Interviewer: A lone arginine stands among the glutamates and hydrophobic residues of this site, on an EF-hand domain-containing protein from Schizophora.

The target is: MDMDLNNDLEKRISDAFCVFDHHGDKFIDVREVGTVLRLLGCVPTEQEVNEVISATESEETSGEVHLTKFLPHVSQLLMERKMEPAPPEKILQAFKILDPENKGYLTKESFGKLMMEEGEPFTQEEMDEMWPVAIDPISGHIPYEFYLNQLMVYL

The starting minibinder is: SEEEEAIEIGLKASYSAYKDASRYLKAAEASDEDNGNSIRAFGIIMLLTFLNIVYLLAALEQVKAEREQ

Backbone model:
Amino acid sequence: MDMDLNNDLEKRISDAFCVFDHHGDKFIDVREVGTVLRLLGCVPTEQEVNEVISATESEETSGEVHLTKFLPHVSQLLMERKMEPAPPEKILQAFKILDPENKGYLTKESFGKLMMEEGEPFTQEEMDEMWPVAIDPISGHIPYEFYLNQLMVYL
Amino acid sequence: SEEEEAIEIGLKASYSAYKDASRYLKAAEASDEDNGNSIRAFGIIMLLTFLNIVYLLAALEQVKAEREQ
Repeated sequence: MDMDLNNDLEKRISDAFCVFDHHGDKFIDVREVGTVLRLLGCVPTEQEVNEVISATESEETSGEVHLTKFLPHVSQLLMERKMEPAPPEKILQAFKILDPENKGYLTKESFGKLMMEEGEPFTQEEMDEMWPVAIDPISGHIPYEFYLNQLMVYL
Repeated sequence: SEEEEAIEIGLKASYSAYKDASRYLKAAEASDEDNGNSIRAFGIIMLLTFLNIVYLLAALEQVKAEREQ
């Protein structure tokens, strides 16, 4: 099969990759691979990131990835719908589990407790870094329906 | 359980991704260059990882609730 992919997909991948091509030579550090995938809207696990690194790392320049290997590999993964986030309806359902009164938002206090008490808890410092993005400064709340809609437009 | 472990692995990945995007965003905001597109892109990554964390936390709570029954 000819790997002549949709021009739009190839442009998306190339644009995301080149954010980290600081020298203009079409190489990025392997430590940036996960971030590039997330710029493309993926939610890879650490194992999935490592698999992409293993498949695309330069044989001549250890620790770097060149666009010529990255582009076809990642194009194939995206066409196969790998590393996709949960669908919007499942994310909304998750928020409704956490917002049982169906207010349409979460408070800083209630969400903060969940983050710091469940799973691998965030520290207070980590939560303080999250709030500027998560909290609408006018309302002081997490307007999750608005945020979900914003993400779907971007993707 | 295996289900809980899988969710916690995903949470760890999302925590790490959020921290990395925050670092990049702060660096872009501190730069004198016009980084508007980069700032917007890293903001979207933080939003994506935040929403994924919410999804995984809700899934984890449900798994723990089923086990307690």

How do they fit together?

Designer: All structures and outcomes here are computed by a structural model, so they are plausible but unmeasured. The binder's second helix lies against that arginine, R38, and a hydrophobic surface around target F95 and F111. Its first helix runs past the target's E118 to F122 loop.

Interviewer: The first round is Y18M. What does the tyrosine touch?

Designer: Binder Y18 rests against target E129 and M130 and hydrogen-bonds to their backbones. With methionine, predicted affinity is about the same, so the start remains the working design. Only the M130 contact survives, suggesting those hydrogen bonds add little.

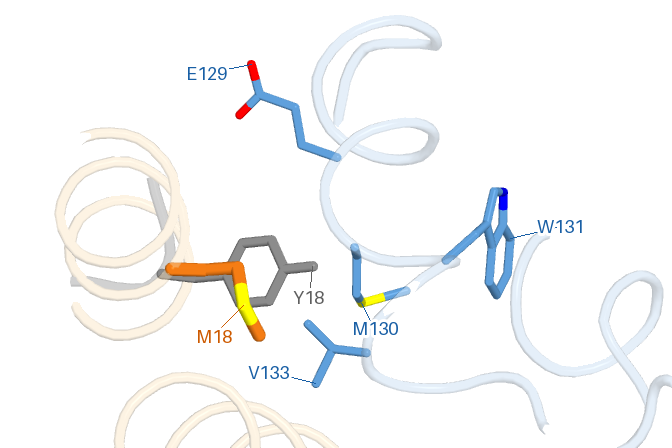
Y18M beside target E129 and M130, with the old side chain gray, the new one orange and target residues blue. Only one of the repeated predictions is pictured each time, with dashes for its possible hydrogen bonds; some don't hold up in repeat predictions, and the text doesn't count them.

Interviewer: And Y18F, which removes just the hydroxyl behind those bonds?

Designer: Again predicted affinity hardly moves, and tyrosine stays. Phenylalanine also meets target M130, so nonpolar contact seems sufficient to match it.

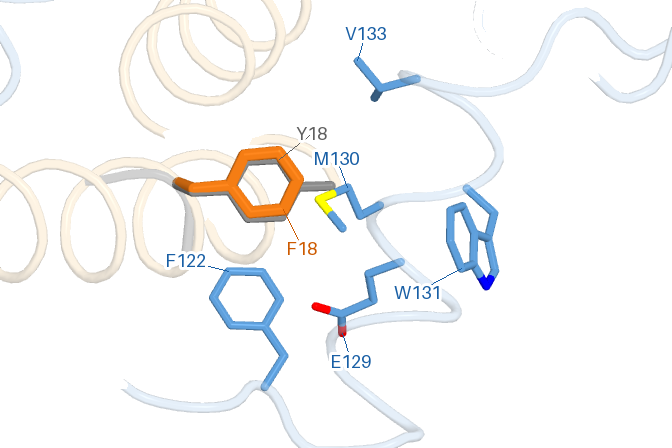
Y18F near target F122, E129 and M130.

Interviewer: What about Y15Q with L47F?

Designer: Binder Y15 touches target E120 and F122 and bonds to the E120 backbone, while L47, on the second helix, meets target Y147. Predicted affinity increases greatly, and both mutations enter the working design. Q15 bonds to the backbones of both E118 and E120, binder L11 and K12 gain loop contacts, and F47 meets target V133. A slimmer amide may let the loop settle closer, though the credit belongs to the pair.

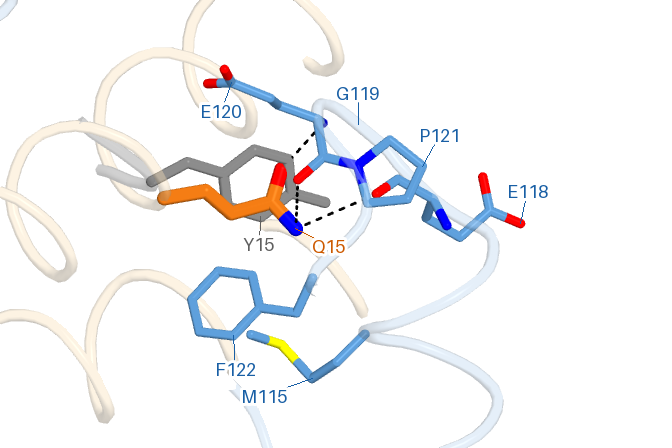
Y15Q beside the target loop from E118 to F122.

Interviewer: How does N37D fare?

Designer: Binder N37, on the second helix, has no lasting contact with the target. The variant is expected to bind about equally well and is set aside. Aspartate finds no partner either, probably because it sits too far away.

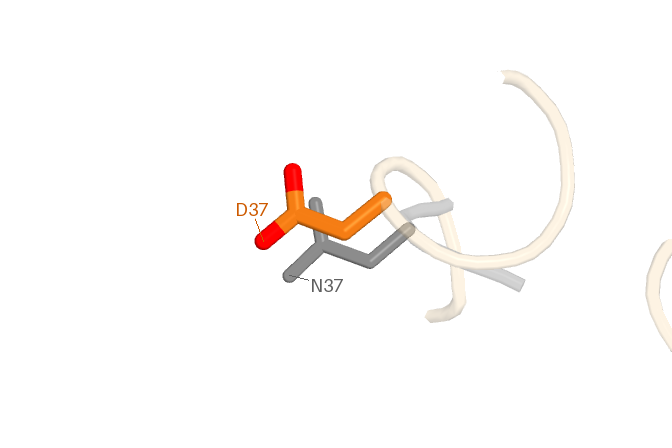
N37D, with no target residue close enough to draw.

Interviewer: Next come I45D and Y55M, both on the second helix.

Designer: Binder I45 lies against target R38 and L39, and Y55 against target A86 and I91. Predicted affinity holds level, so neither is kept. D45 forms a salt bridge with R38 and a hydrogen bond to target T35, while M55 touches target K90, I91 and A94. The new polar bonds may merely repay the cost of stripping water from aspartate.

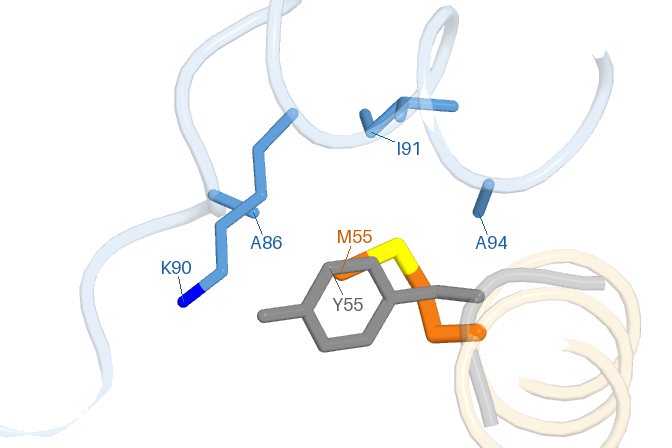
Y55M among target A86, K90, I91 and A94.

Interviewer: What happens with K19H and A58W?

Designer: Binder K19 touches target F122 and forms a salt bridge with E126, while A58 nestles among target A94, I97 and L98. This is expected to be a much weaker binder and is dropped. H19 bonds to target E129 instead, W58 loses L98, and the binder shifts, giving up loop contacts. Crowding by tryptophan, the missing salt bridge, or both could be responsible.

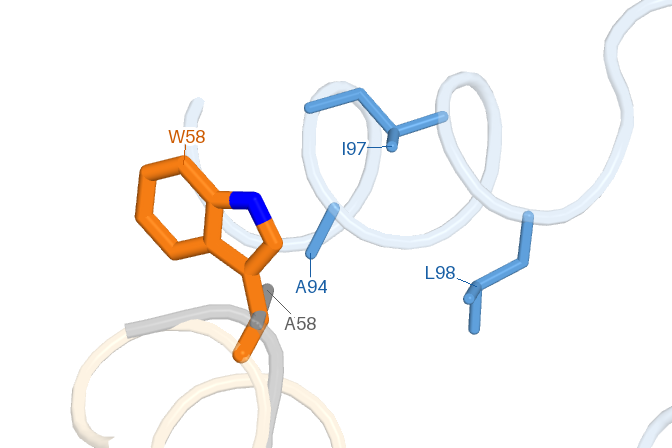
A58W beside target A94, I97 and L98.

Interviewer: And F50Y together with V54R?

Designer: Both original side chains press against target F95 and F111, with binder F50 also reaching M130, A134 and I142, and V54 reaching A94. Predicted affinity decreases sharply, and the pair is discarded. The model cannot place this variant reliably, so its contacts are unknown. Burying a hydroxyl and a charge in a nonpolar pocket is probably costly.

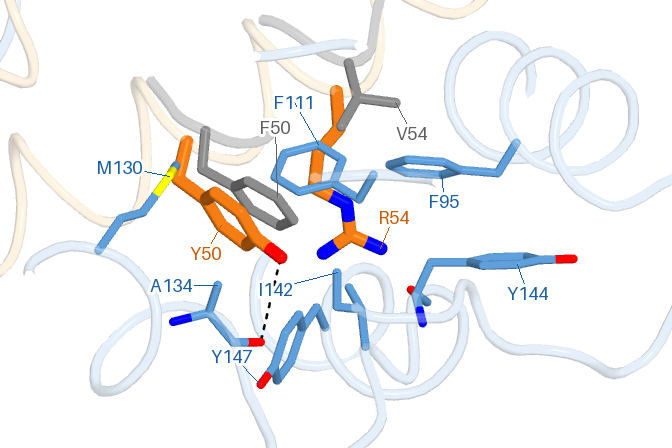
F50Y and V54R with target F95, F111, M130 and A134.

Interviewer: On the first helix, what do L11G and A13L do?

Designer: Binder L11 leans on target E118 and G119, and A13 on target E46. A large decrease in predicted affinity rules the pair out. G11 has no steady contact, and L13 meets target T45. Glycine removes packing and tends to loosen helices, but the bulkier leucine may contribute too.

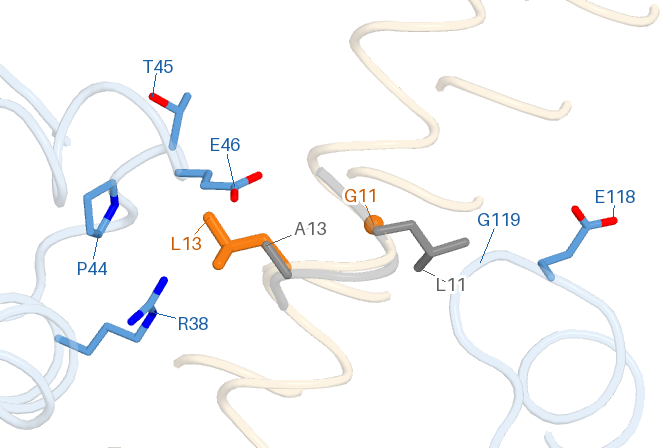
A13L and L11G near target T45, E46, E118 and G119.

Interviewer: What does K12R change?

Designer: Binder K12 lies along target G119 and E120. Expected binding strength is essentially unchanged, so lysine stays. Arginine touches the same two residues, presumably doing the same job with the same charge.

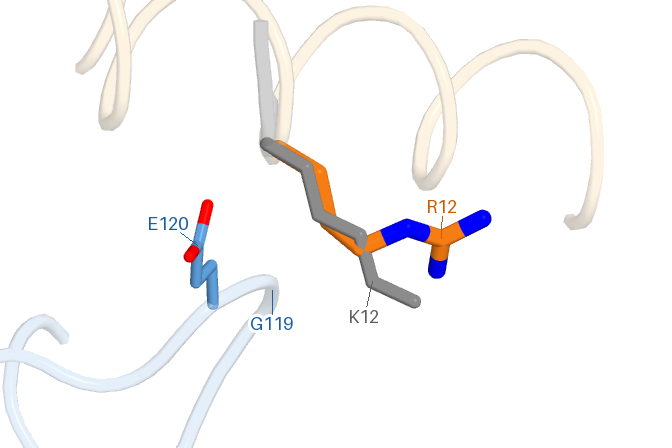
K12R beside target G119 and E120.

Interviewer: And the charge reversal E61K?

Designer: Binder E61, on the second helix, sits near the similarly charged target E118. Predicted affinity is about the same, and the mutation is left out. K61 removes that repulsion and bonds to the backbone of target I97, so the contacts don't explain the flat result.

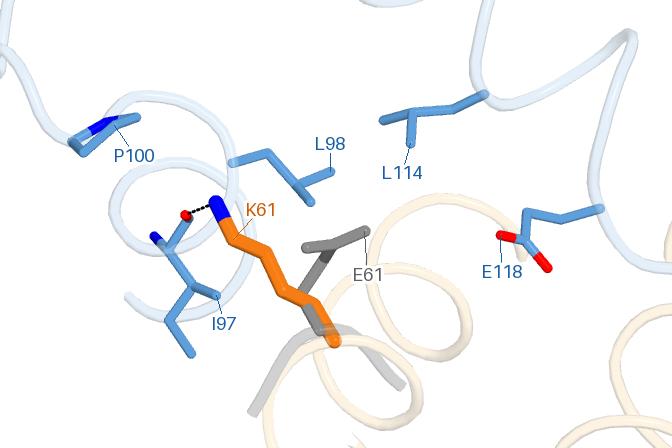
E61K near target I97, L114 and E118.

Interviewer: How does the round with Y18W go?

Designer: In the working design, Y18 now touches target F122, M130 and V133. The variant is expected to be a stronger binder, and W18 is carried forward. It covers F122, E129 and M130, while binder S22 gains a hydrogen bond to target E129. The broader ring may fill this surface better.

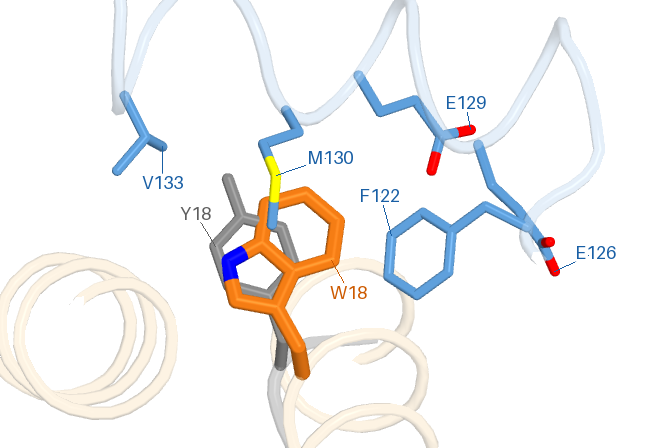
Y18W among target F122, E129, M130 and V133.

Interviewer: What about E8Q with Q15V?

Designer: Binder E8 sits near the negative charge of target E118, and Q15 bonds to the loop backbone. Predicted affinity decreases steeply, so neither is adopted. Q8 only grazes the loop, V15 retains just target F122, and binder L11 and K12 lose loop contacts. The likely cause is that valine's side chain cannot hydrogen-bond, though this round alone can't separate the mutations.

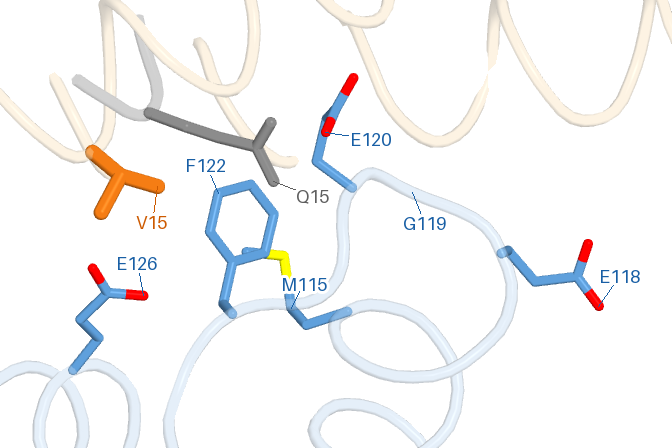
Q15V near target E118, E120 and F122.

Interviewer: Then W18F with Y55Q?

Designer: Binder W18 covers target F122, E129 and M130, and Y55 touches target A86 and K90. The pair leaves predicted affinity roughly level, and the working design stands. F18 keeps all three partners, Q55 meets target I91 and A94, and binder Y24 gains a bond to target E32. Either phenylalanine suffices in this setting or other changes offset its smaller ring.

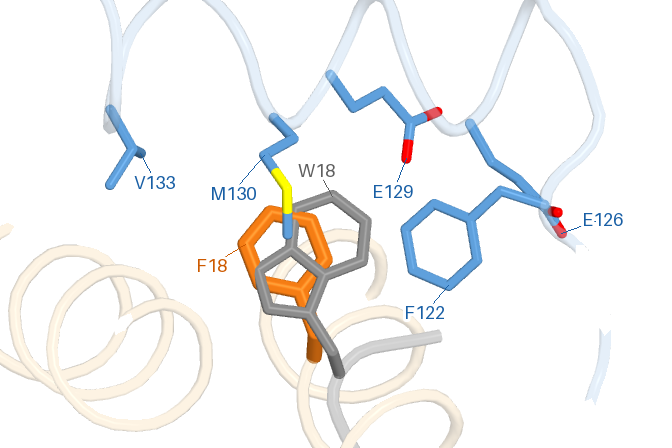
W18F beside target F122, E129 and M130.

Interviewer: What comes of L48M and V54D?

Designer: Binder L48 only brushes target R38 and G41, whereas V54 sits against target A94, F95 and F111. A far weaker binder is expected, and both are dropped. No dependable bound arrangement emerges. As with V54R, a buried charge is the suspect, although neither mutation appears alone.

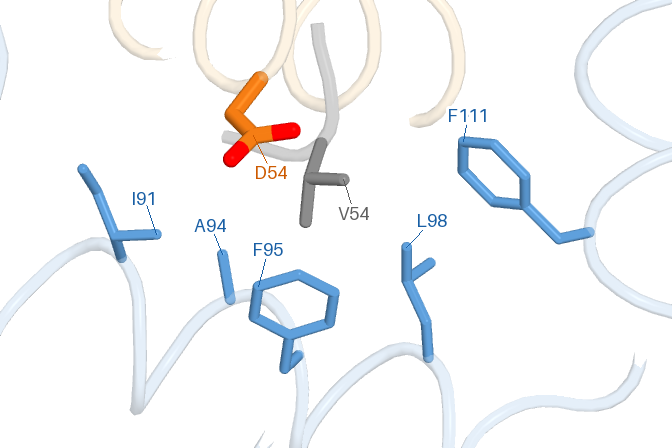
V54D, laid onto the working design's pose, near target A94, F95 and F111.

Interviewer: And Q15V by itself?

Designer: Binder Q15 holds the backbones of target E118 and E120. Replacing it decreases predicted affinity greatly, so glutamine stays. Valine again touches only target F122, and binder L11 loses the loop. This mutation alone is enough for a large loss, supporting the idea that the amide anchors the loop.

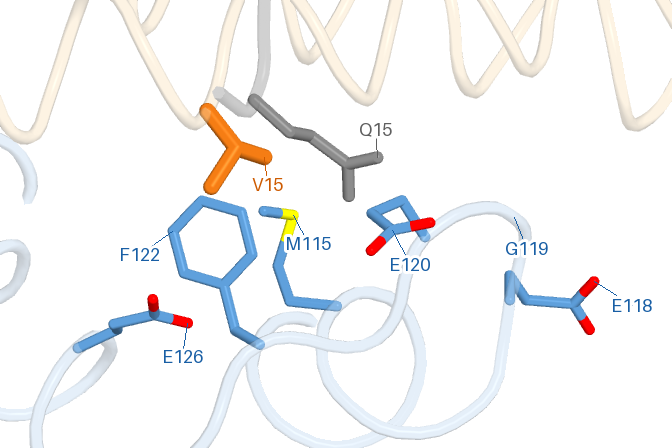
Q15V beside target E118, G119, E120 and F122.

Interviewer: What does Y24R do?

Designer: Binder Y24, on the first helix, by now makes only glancing contact with target T35. Predicted affinity increases, and R24 joins the working design. It forms a salt bridge with target E32, which probably accounts for the gain. Binder I44 and L48 also pick up target Y154, while W18 and S22 let go of E129.

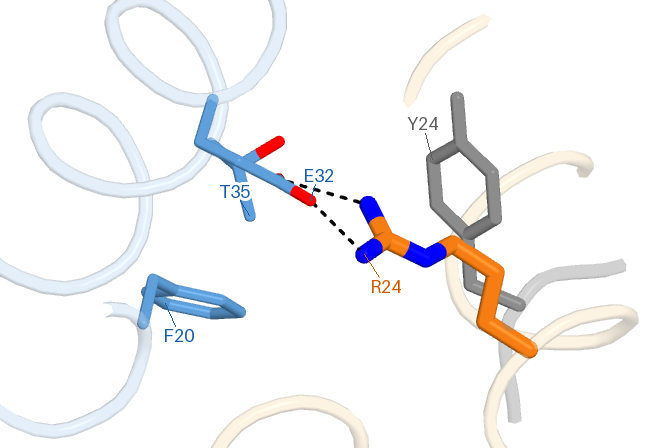
Y24R near target F20, E32 and T35.

Interviewer: Which design comes out best overall?

Designer: The one carrying Y15Q, Y18W, Y24R and L47F. Its interface is confidently modelled, and it is expected to be a much stronger binder than the start.

Its sequence is: SEEEEAIEIGLKASQSAWKDASRRLKAAEASDEDNGNSIRAFGIIMFLTFLNIVYLLAALEQVKAEREQ

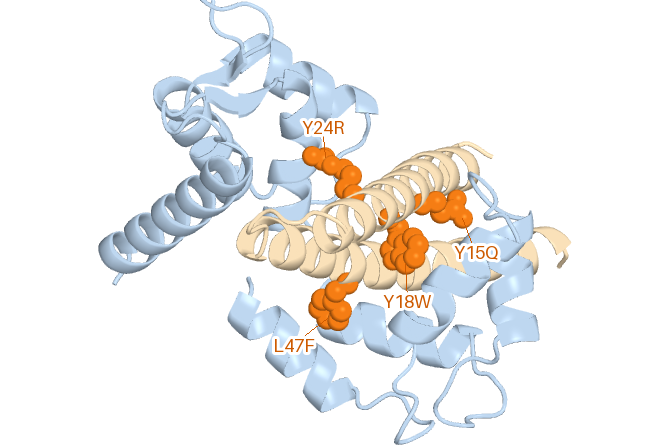
The final complex, target pale blue and binder pale orange, with side chains that differ from the start as orange spheres.

Interviewer: So what does this target want from a binder?

Designer: The predictions favor a nonpolar core on the second helix, with binder F50 and V54 against target F95 and F111, and a small residue at 58. On the first helix, they favor glutamine at 15 for the loop backbone, leucine beside it at 11, tryptophan at 18 over target F122 and M130, and arginine at 24 facing target E32. Binder positions 12, 37 and 61 tolerate the mutations tried, as do 45 and 55 together.

The clearest thing to avoid is valine at 15. Paired mutations also argue, less directly, against charge at 54, a hydroxyl at 50, glycine at 11, bulk at 13 or 58, and losing the salt bridge from binder K19 to target E126.